Mutating a minibinder against a Campylobacter YopX domain protein

The target is a YopX protein domain-containing protein from Campylobacter.

Target sequence: MKLQDFDFRVWEVFNKSLVYFNNSNFHSLTNYHFNDDDEVELYSGILDKNHKKIYEGDIIKFKKDIREYTTLKGVVIFEKCCFYVIDESGGYYRLGQIFDIEILGNIHEKKELLNH

Starting binder sequence: NSSSSVEKDLETVISVAEQFLKDLDDDEDDDEDKDEQIVTKFLDKVKKNKRKVKLAKALLPVYVAQKVSTEPLSDKALEKYAKAYDAAMKGLN

Predicted complex (target, then binder):
């Protein structure tokens, strides 16, 4: 077992809160009760420009090319075993192939960031 | 020393998830029958009780995400992992 491999969070629907699990507290899962509606959100393995971990469900701003002036905004998803960002126009970008990433919030707490 | 049944369930799910990925890695010929057997083996070990199923629903995605994020996998290899992962998750529901 790789100690570095455990990193995810759970959106607790009834508590309206995120609970984070990593290698330091992973054994707490033995007593953790998952509700059927709770949502597991994966760590992408990628940090934003502020060295914050990017999770599935995060809302980010980014550039599609290193020379690009235009900043895009989208939601991080995990699909077909890959992390993507879906921008506001429906564009798909692989998370590892975009630039200048900054986390703005997440879909549970700052939904208004996605142009409601 | 003995562990509680909850701790043993967690250890089992971890071991089975790791073996699932290892077995897919060892399938060098991308044999669909072998991959189906790998999924069945995973499900047989997990579906023994509800706690293992819930833990596997949470942990298998973590292991798969780590695998595909840390290794340079070909499109063919990614498709193998995605297909096996999808089948395993469907089997857990």

Every structure and effect reported here comes from a computer model's assessment, not from measurement.

Q: The starting binder is the first parent. Its V64, in helix 3, rests against target C81. What does V64->E do?

A: Predicted affinity falls, and the mutant cannot be placed reliably on the target. A compact nonpolar side chain probably suits this spot better than a longer, charged one. The parent stays.

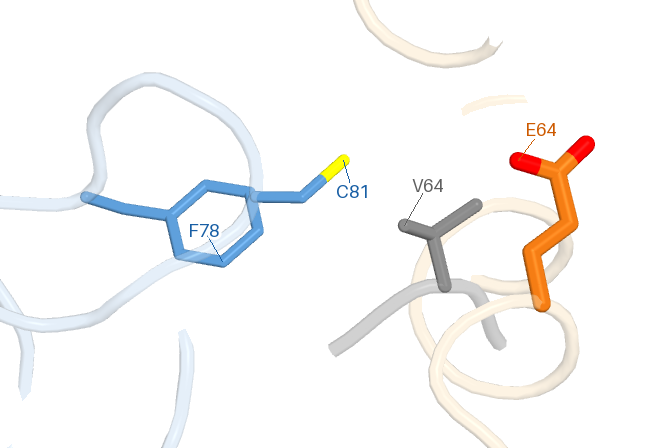
V64->E laid onto the parent's pose near target F78 and C81, with the old side chain gray, the new one orange and target residues blue. The close-ups each come from a single predicted structure, whose polar contacts are dashed; some don't hold up in repeat predictions, and the text doesn't count them.

Q: Binder K54, in helix 3, forms a salt bridge with target D36 and a hydrogen bond to the backbone of target F34. How does K54->F fare?

A: About the same, so it is not kept. The binder shifts, and the ring meets target F8, V10, F34 and V40, while helix 1 gains some contacts and loses others. The new nonpolar packing may roughly repay the lost polar bonds.

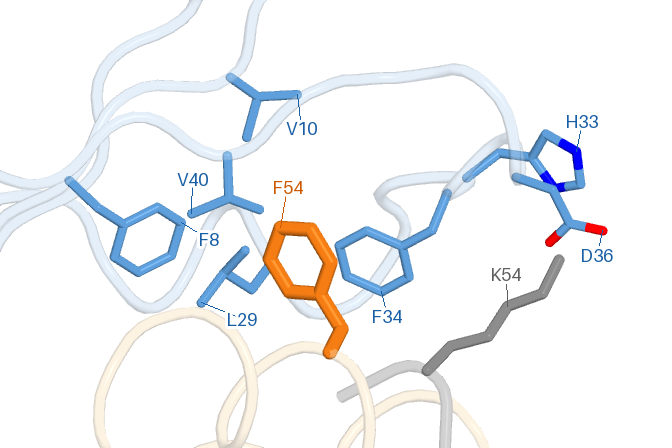
K54->F among target F8, V10, F34, D36 and V40.

Q: In binder helix 3, Y63 grazes target M1 and F6, A65 sits against target F78 and F83, and Q66 brushes target Q4 and D5. Binder D75, in helix 4, has no steady contact. What comes of Y63->S + A65->K + Q66->V + D75->M?

A: The calculation disfavors this mutant and gives it no dependable pose. A long, charged lysine facing two aromatic rings is a plausible cause, though the four mutations cannot be separated.

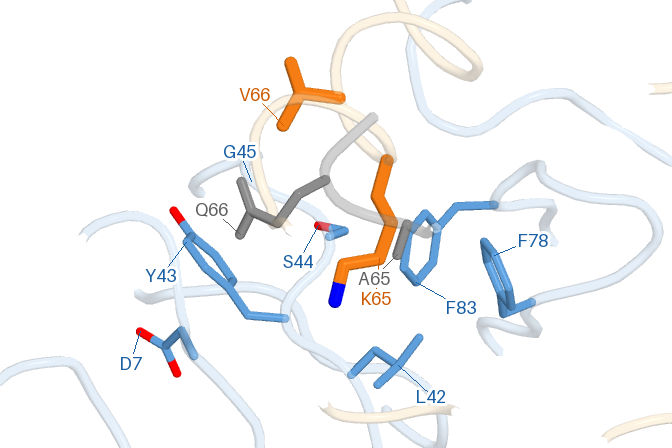
A65->K and Q66->V, with target L42, S44, F78 and F83.

Q: Binder I14, in helix 1, leans on target F26. What happens with I14->V?

A: Predicted affinity holds about level, and the parent is retained. Valine, one carbon smaller, only just reaches target F26, and binder E18 loses its contacts with target M1. These interactions seem to contribute little.

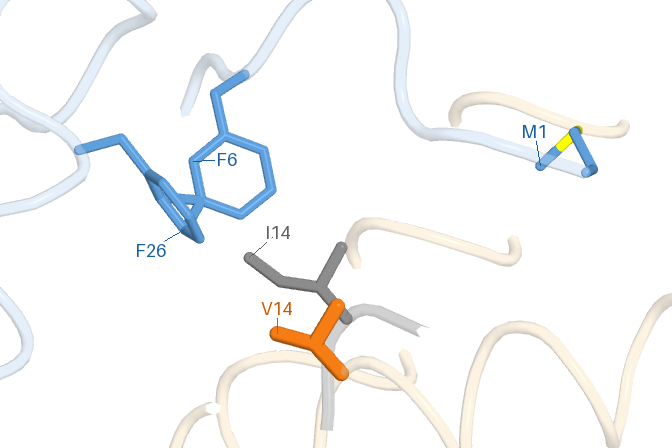
I14->V beside target M1, F6 and F26.

Q: Binder V62, in helix 3, lies against target F6 and F8. What is the effect of V62->L?

A: Predicted affinity falls, and the binding arrangement becomes uncertain. Both side chains are nonpolar, so shape is the likely issue: valine branches close to the backbone and may fit these rings better.

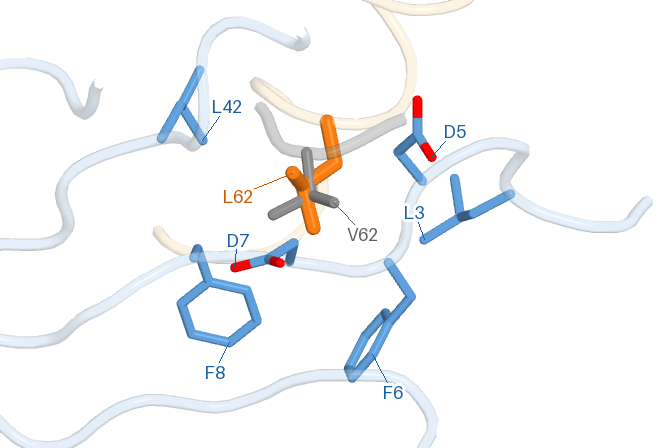
V62->L with target L3, F6, F8 and L42.

Q: Binder Y81, in helix 4, makes only glancing contact with target C81. How does Y81->L compare?

A: Predicted affinity rises sharply, and this mutant becomes the parent. Leucine settles against target C81, as does binder L78. Binder A65 gains target L42 and binder K67 gains target M1, while binder E18 loses its hydrogen bond and packing there. Replacing the bulky ring may let helix 4 sit more snugly.

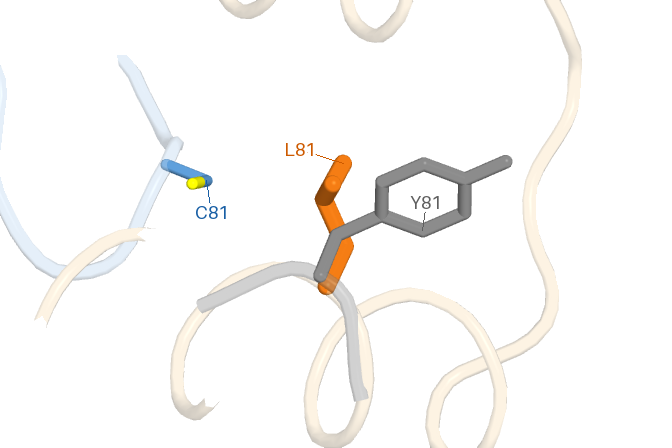
Y81->L next to target C81.

Q: Binder E18, in helix 1, skims target M1, K2 and L3. In helix 3, A58 touches target F34, V62 meets target L3, F6 and F8, and Q66 rests on target L3 while hydrogen bonding to the backbone of target Q4. What about E18->F + A58->F + V62->W + Q66->F?

A: This set is disfavored by the calculation. Binder F18 finds no steady partner, though F58 reaches target F34 and V40, W62 meets target M1, F6, D7 and F8, and F66 meets target M1 and D5. The hydrogen bond disappears, and binder Y63, K67 and L78 lose contacts. Together, the large rings may disturb the surrounding fit.

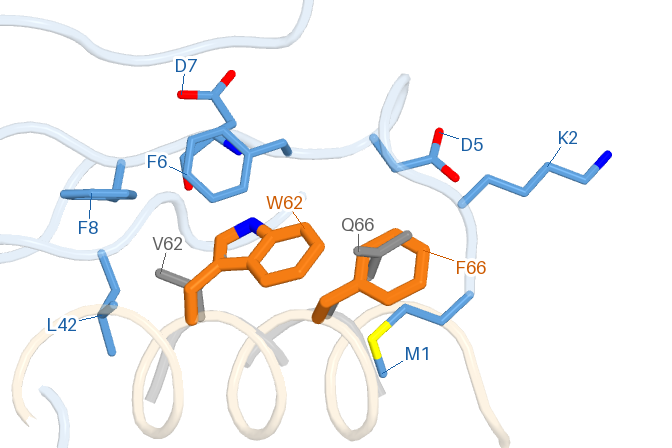
V62->W and Q66->F with target M1, D5, F6, D7 and F8.

Q: Along binder helix 3, K54 now lightly touches target F34 and D36, L59 contacts target F6, P61 target L42, and Y63 target L3. What does K54->A + L59->V + P61->L + Y63->L do?

A: Predicted affinity falls steeply, with no trustworthy pose. All the replacements are nonpolar, which suggests that this face needs particular shapes as well as greasiness. No single mutation can be blamed.

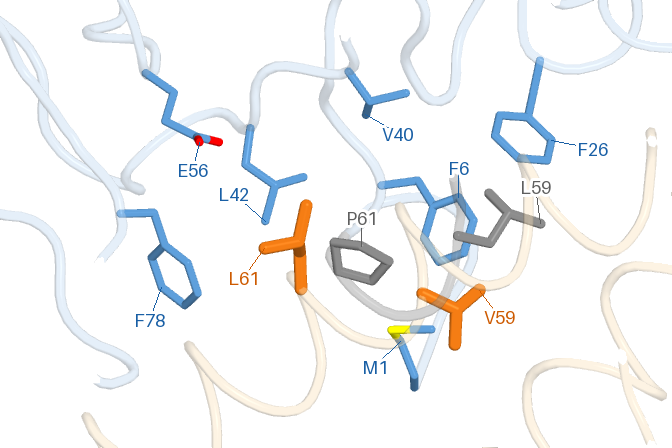
L59->V and P61->L near target F6, F26, V40 and L42.

Q: Binder Q66 combines packing against target L3 with a hydrogen bond to the backbone of target Q4. What follows from Q66->W alone?

A: The calculation strongly disfavors it and leaves the binder's placement in doubt. Tryptophan is bulky and lacks glutamine's flexible amide, so it probably suits this stretch of target backbone poorly.

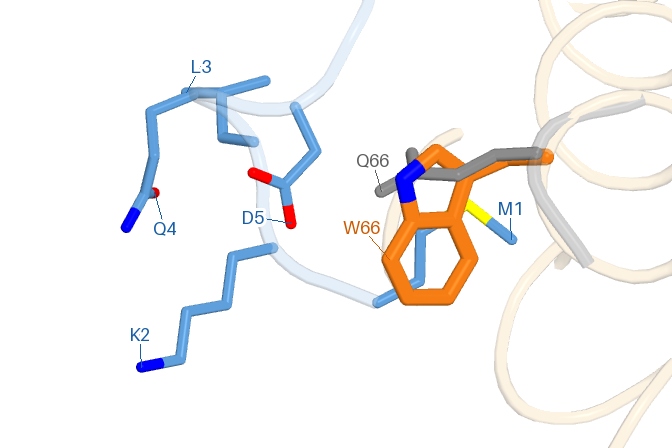
Q66->W alongside target M1 through D5.

Q: Four binder residues make faint contacts: E7 in helix 1 with target T30, E18 with target M1 through L3, K54 with target F34 and D36, and the loop residue E71 with target M1. How does E7->L + E18->K + K54->I + E71->D turn out?

A: There is a large fall in predicted affinity, and no reliable complex emerges. Such light contacts do not explain it. The rearranged charges might matter, but that is conjecture.

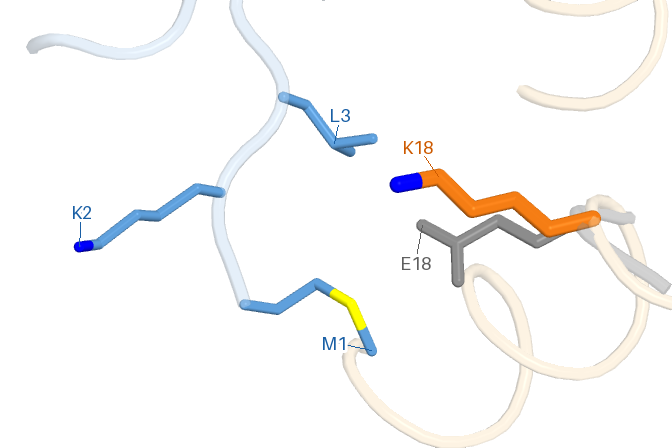
E18->K near target M1, K2 and L3.

Q: Binder L59, in helix 3, presses against target F6. What changes with L59->F?

A: Predicted affinity falls. The ring contacts target F8, F26 and L29 instead, binder E7 gains target T30, and binder Q66 stops packing against target L3. The ring may find its new partners at the expense of the fit farther along the helix.

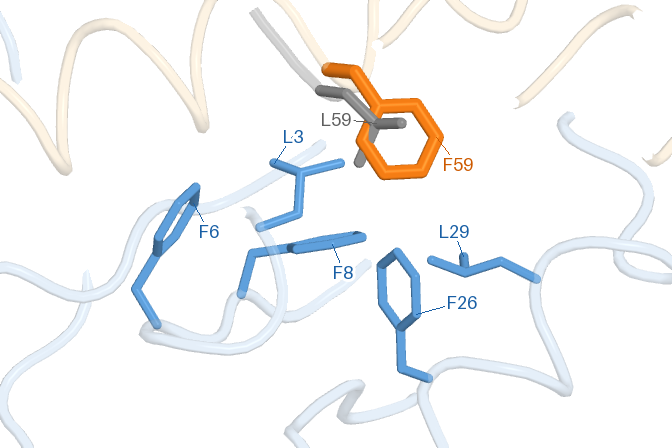
L59->F among target L3, F6, F8, F26 and L29.

Q: Binder L10, in helix 1, meets target F26, and binder L59 meets target F6. Binder E71 grazes target M1, and A82, in helix 4, sits against target K80 and C81. What results from L10->F + L59->M + E71->L + A82->V?

A: The mutant is heavily disfavored by the calculation, and its pose is unresolved. Added bulk at binder positions 10 and 82 could crowd existing contacts, although neither mutation is tested alone.

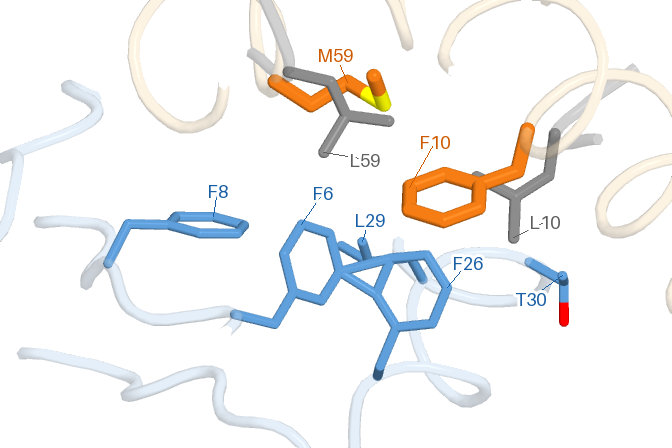
L59->M and L10->F laid onto the parent's pose, with target F6, F8, F26, L29 and T30.

Q: In binder helix 3, P61 touches target L42, and V62 target L3, F6 and F8. In helix 4, L78 touches target C81 and C82, and A82 target K80 and C81. What about P61->I + V62->L + L78->A + A82->D?

A: Predicted affinity falls a long way, and no convincing pose remains. V62->L was already disfavored alone in the earlier parent. Trimming binder L78 and placing a charge beside target C81 may add to the cost.

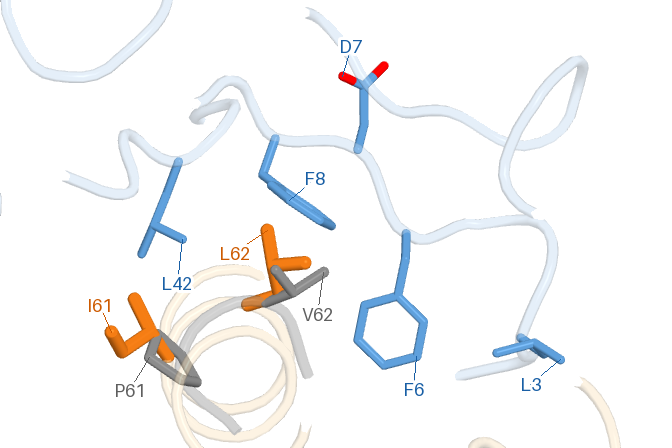
V62->L and P61->I with target L3, F6, F8 and L42.

Q: Binder V64 still rests against target C81. How does V64->M, which keeps the position nonpolar, fare?

A: The calculation disfavors it by a wide margin and cannot settle on a pose. Since glutamate and methionine both lose here, charge alone is an unlikely explanation. The site appears to prefer a short, branched side chain.

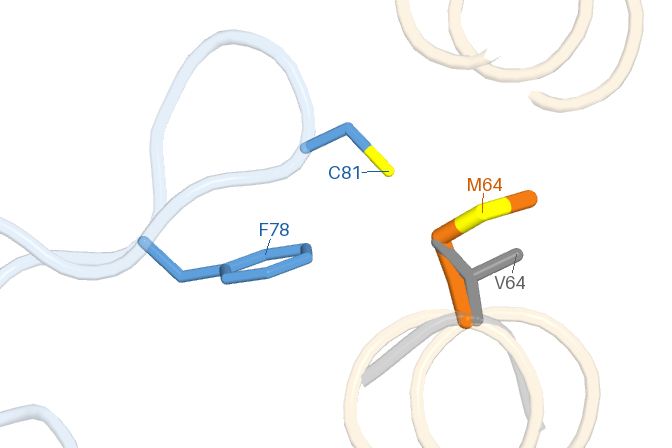
V64->M beside target F78 and C81.

Q: In binder helix 3, L55 brushes target L29, Q66 engages target L3 and Q4, and K67 lies along target M1. In helix 4, Y85 covers target F78 and C81. What does L55->N + Q66->S + K67->Y + Y85->A do?

A: Predicted affinity falls sharply, and the modelled complex is too uncertain to read. Removing the ring at binder position 85 and shortening the hydrogen-bonding side chain at 66 are both plausible causes.

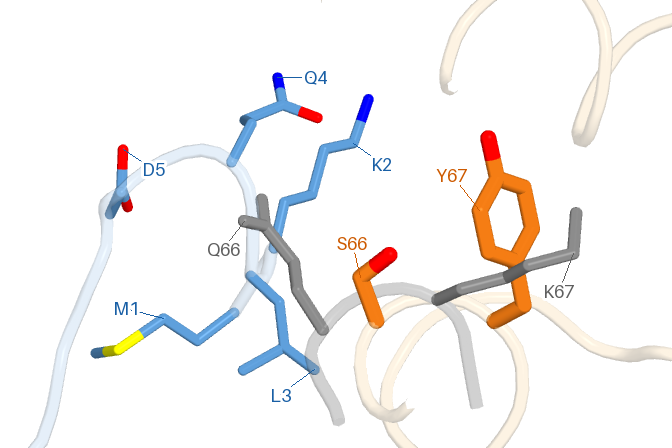
Q66->S and K67->Y alongside target M1 through D5.

Q: Binder A58, in helix 3, touches target F34 with its methyl group. What is the effect of A58->I?

A: It is strongly favored by the calculation and joins Y81->L in the new parent. Isoleucine keeps target F34 and also reaches target F8 and V40, although binder A65 loses target F78. It probably fills a nonpolar hollow that alanine leaves partly empty. Phenylalanine also reached target V40 from here, but its companion mutations obscure its own effect.

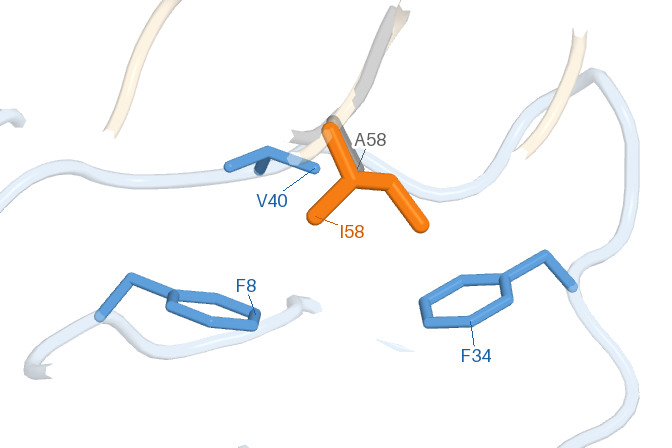
A58->I with target F8, F34 and V40.

Q: Binder K67, in helix 3, lies against target M1. What happens with K67->M?

A: Predicted affinity is essentially unchanged, so lysine stays. Methionine touches the same target residue, suggesting that this contact relies on the nonpolar stem of the side chain more than on its charge.

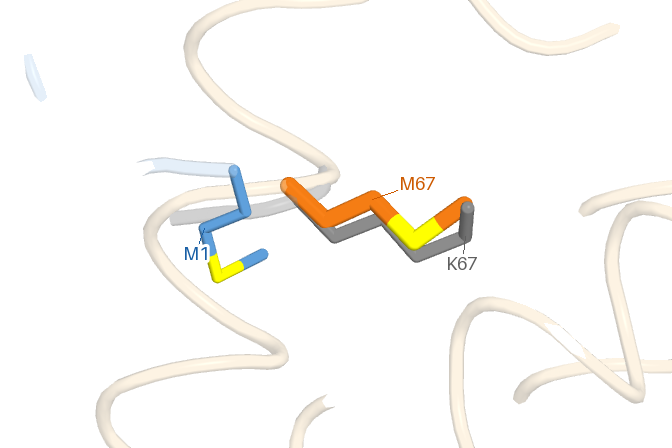
K67->M next to target M1.

Q: In binder helix 1, V6 rests on target T30 and V16 has no steady contact. Binder K54 skims target F34 and D36, and binder E71 skims target M1. How does V6->G + V16->L + K54->I + E71->Q compare?

A: Predicted affinity rises, and all four mutations are kept. Binder I54 sits against target F34, G6 only grazes target T30, Q71 still skims target M1, and L16 has no steady partner. Binder R51 gains a hydrogen bond to the backbone of target Y32, and binder L55 and L59 meet target L29. Better seating of this end of helix 3 may explain the gain. K54->I cannot take sole credit, however: it is never isolated and also appears in a strongly disfavored mutant.

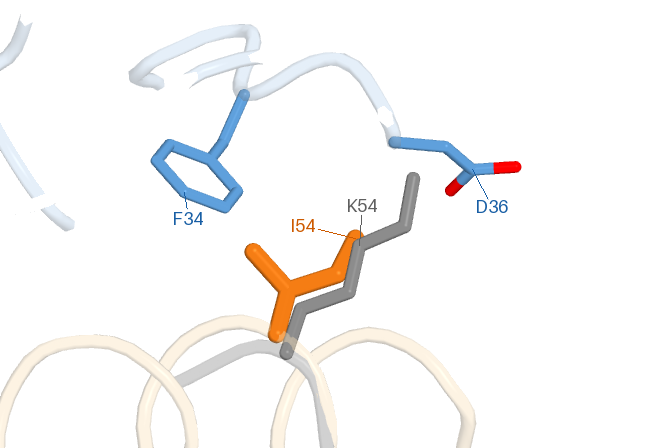
K54->I near target F34 and D36.

That mutant is the best design overall, with a confidently modelled interface and a predicted affinity far above the start. It carries V6->G + V16->L + K54->I + A58->I + E71->Q + Y81->L.

Final binder sequence: NSSSSGEKDLETVISLAEQFLKDLDDDEDDDEDKDEQIVTKFLDKVKKNKRKVILAKILLPVYVAQKVSTQPLSDKALEKLAKAYDAAMKGLN

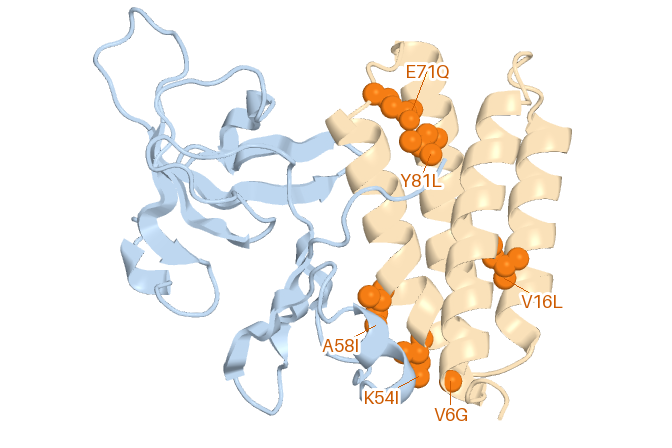
The whole final complex, with the target pale blue, the binder pale orange and side chains that differ from the start as orange spheres.

Against this target, the predictions favor a largely nonpolar face with closely matched side chain sizes, centered on binder helix 3. The clearest gains come from isoleucine at binder position 58, facing target F8, F34 and V40, and leucine at binder position 81, facing target C81. Binder V64, V68, L78, A82 and Y85 also surround that cysteine. Leucine at binder position 59 and valine at 62 suit the patch formed by target L3, F6, F8 and L29, while binder P61 and the small A65 cover target L42.

Polar side chains complete the modelled interface by bonding to the target's backbone: binder Q66 to target Q4 and D5, and binder R51 to target L29, T30 and Y32. Binder positions 14, 54 and 67 each tolerate a nonpolar replacement.

The predictions argue against longer side chains at binder positions 62 and 64, phenylalanine at 59 and tryptophan at 66. Charges at binder positions 65 and 82, and alanine at 78 and 85, also look risky, though that evidence comes only from combined mutations. Extra bulk is favored where the target appears to leave room, as at binder position 58, while at 81 the smaller side chain is preferred.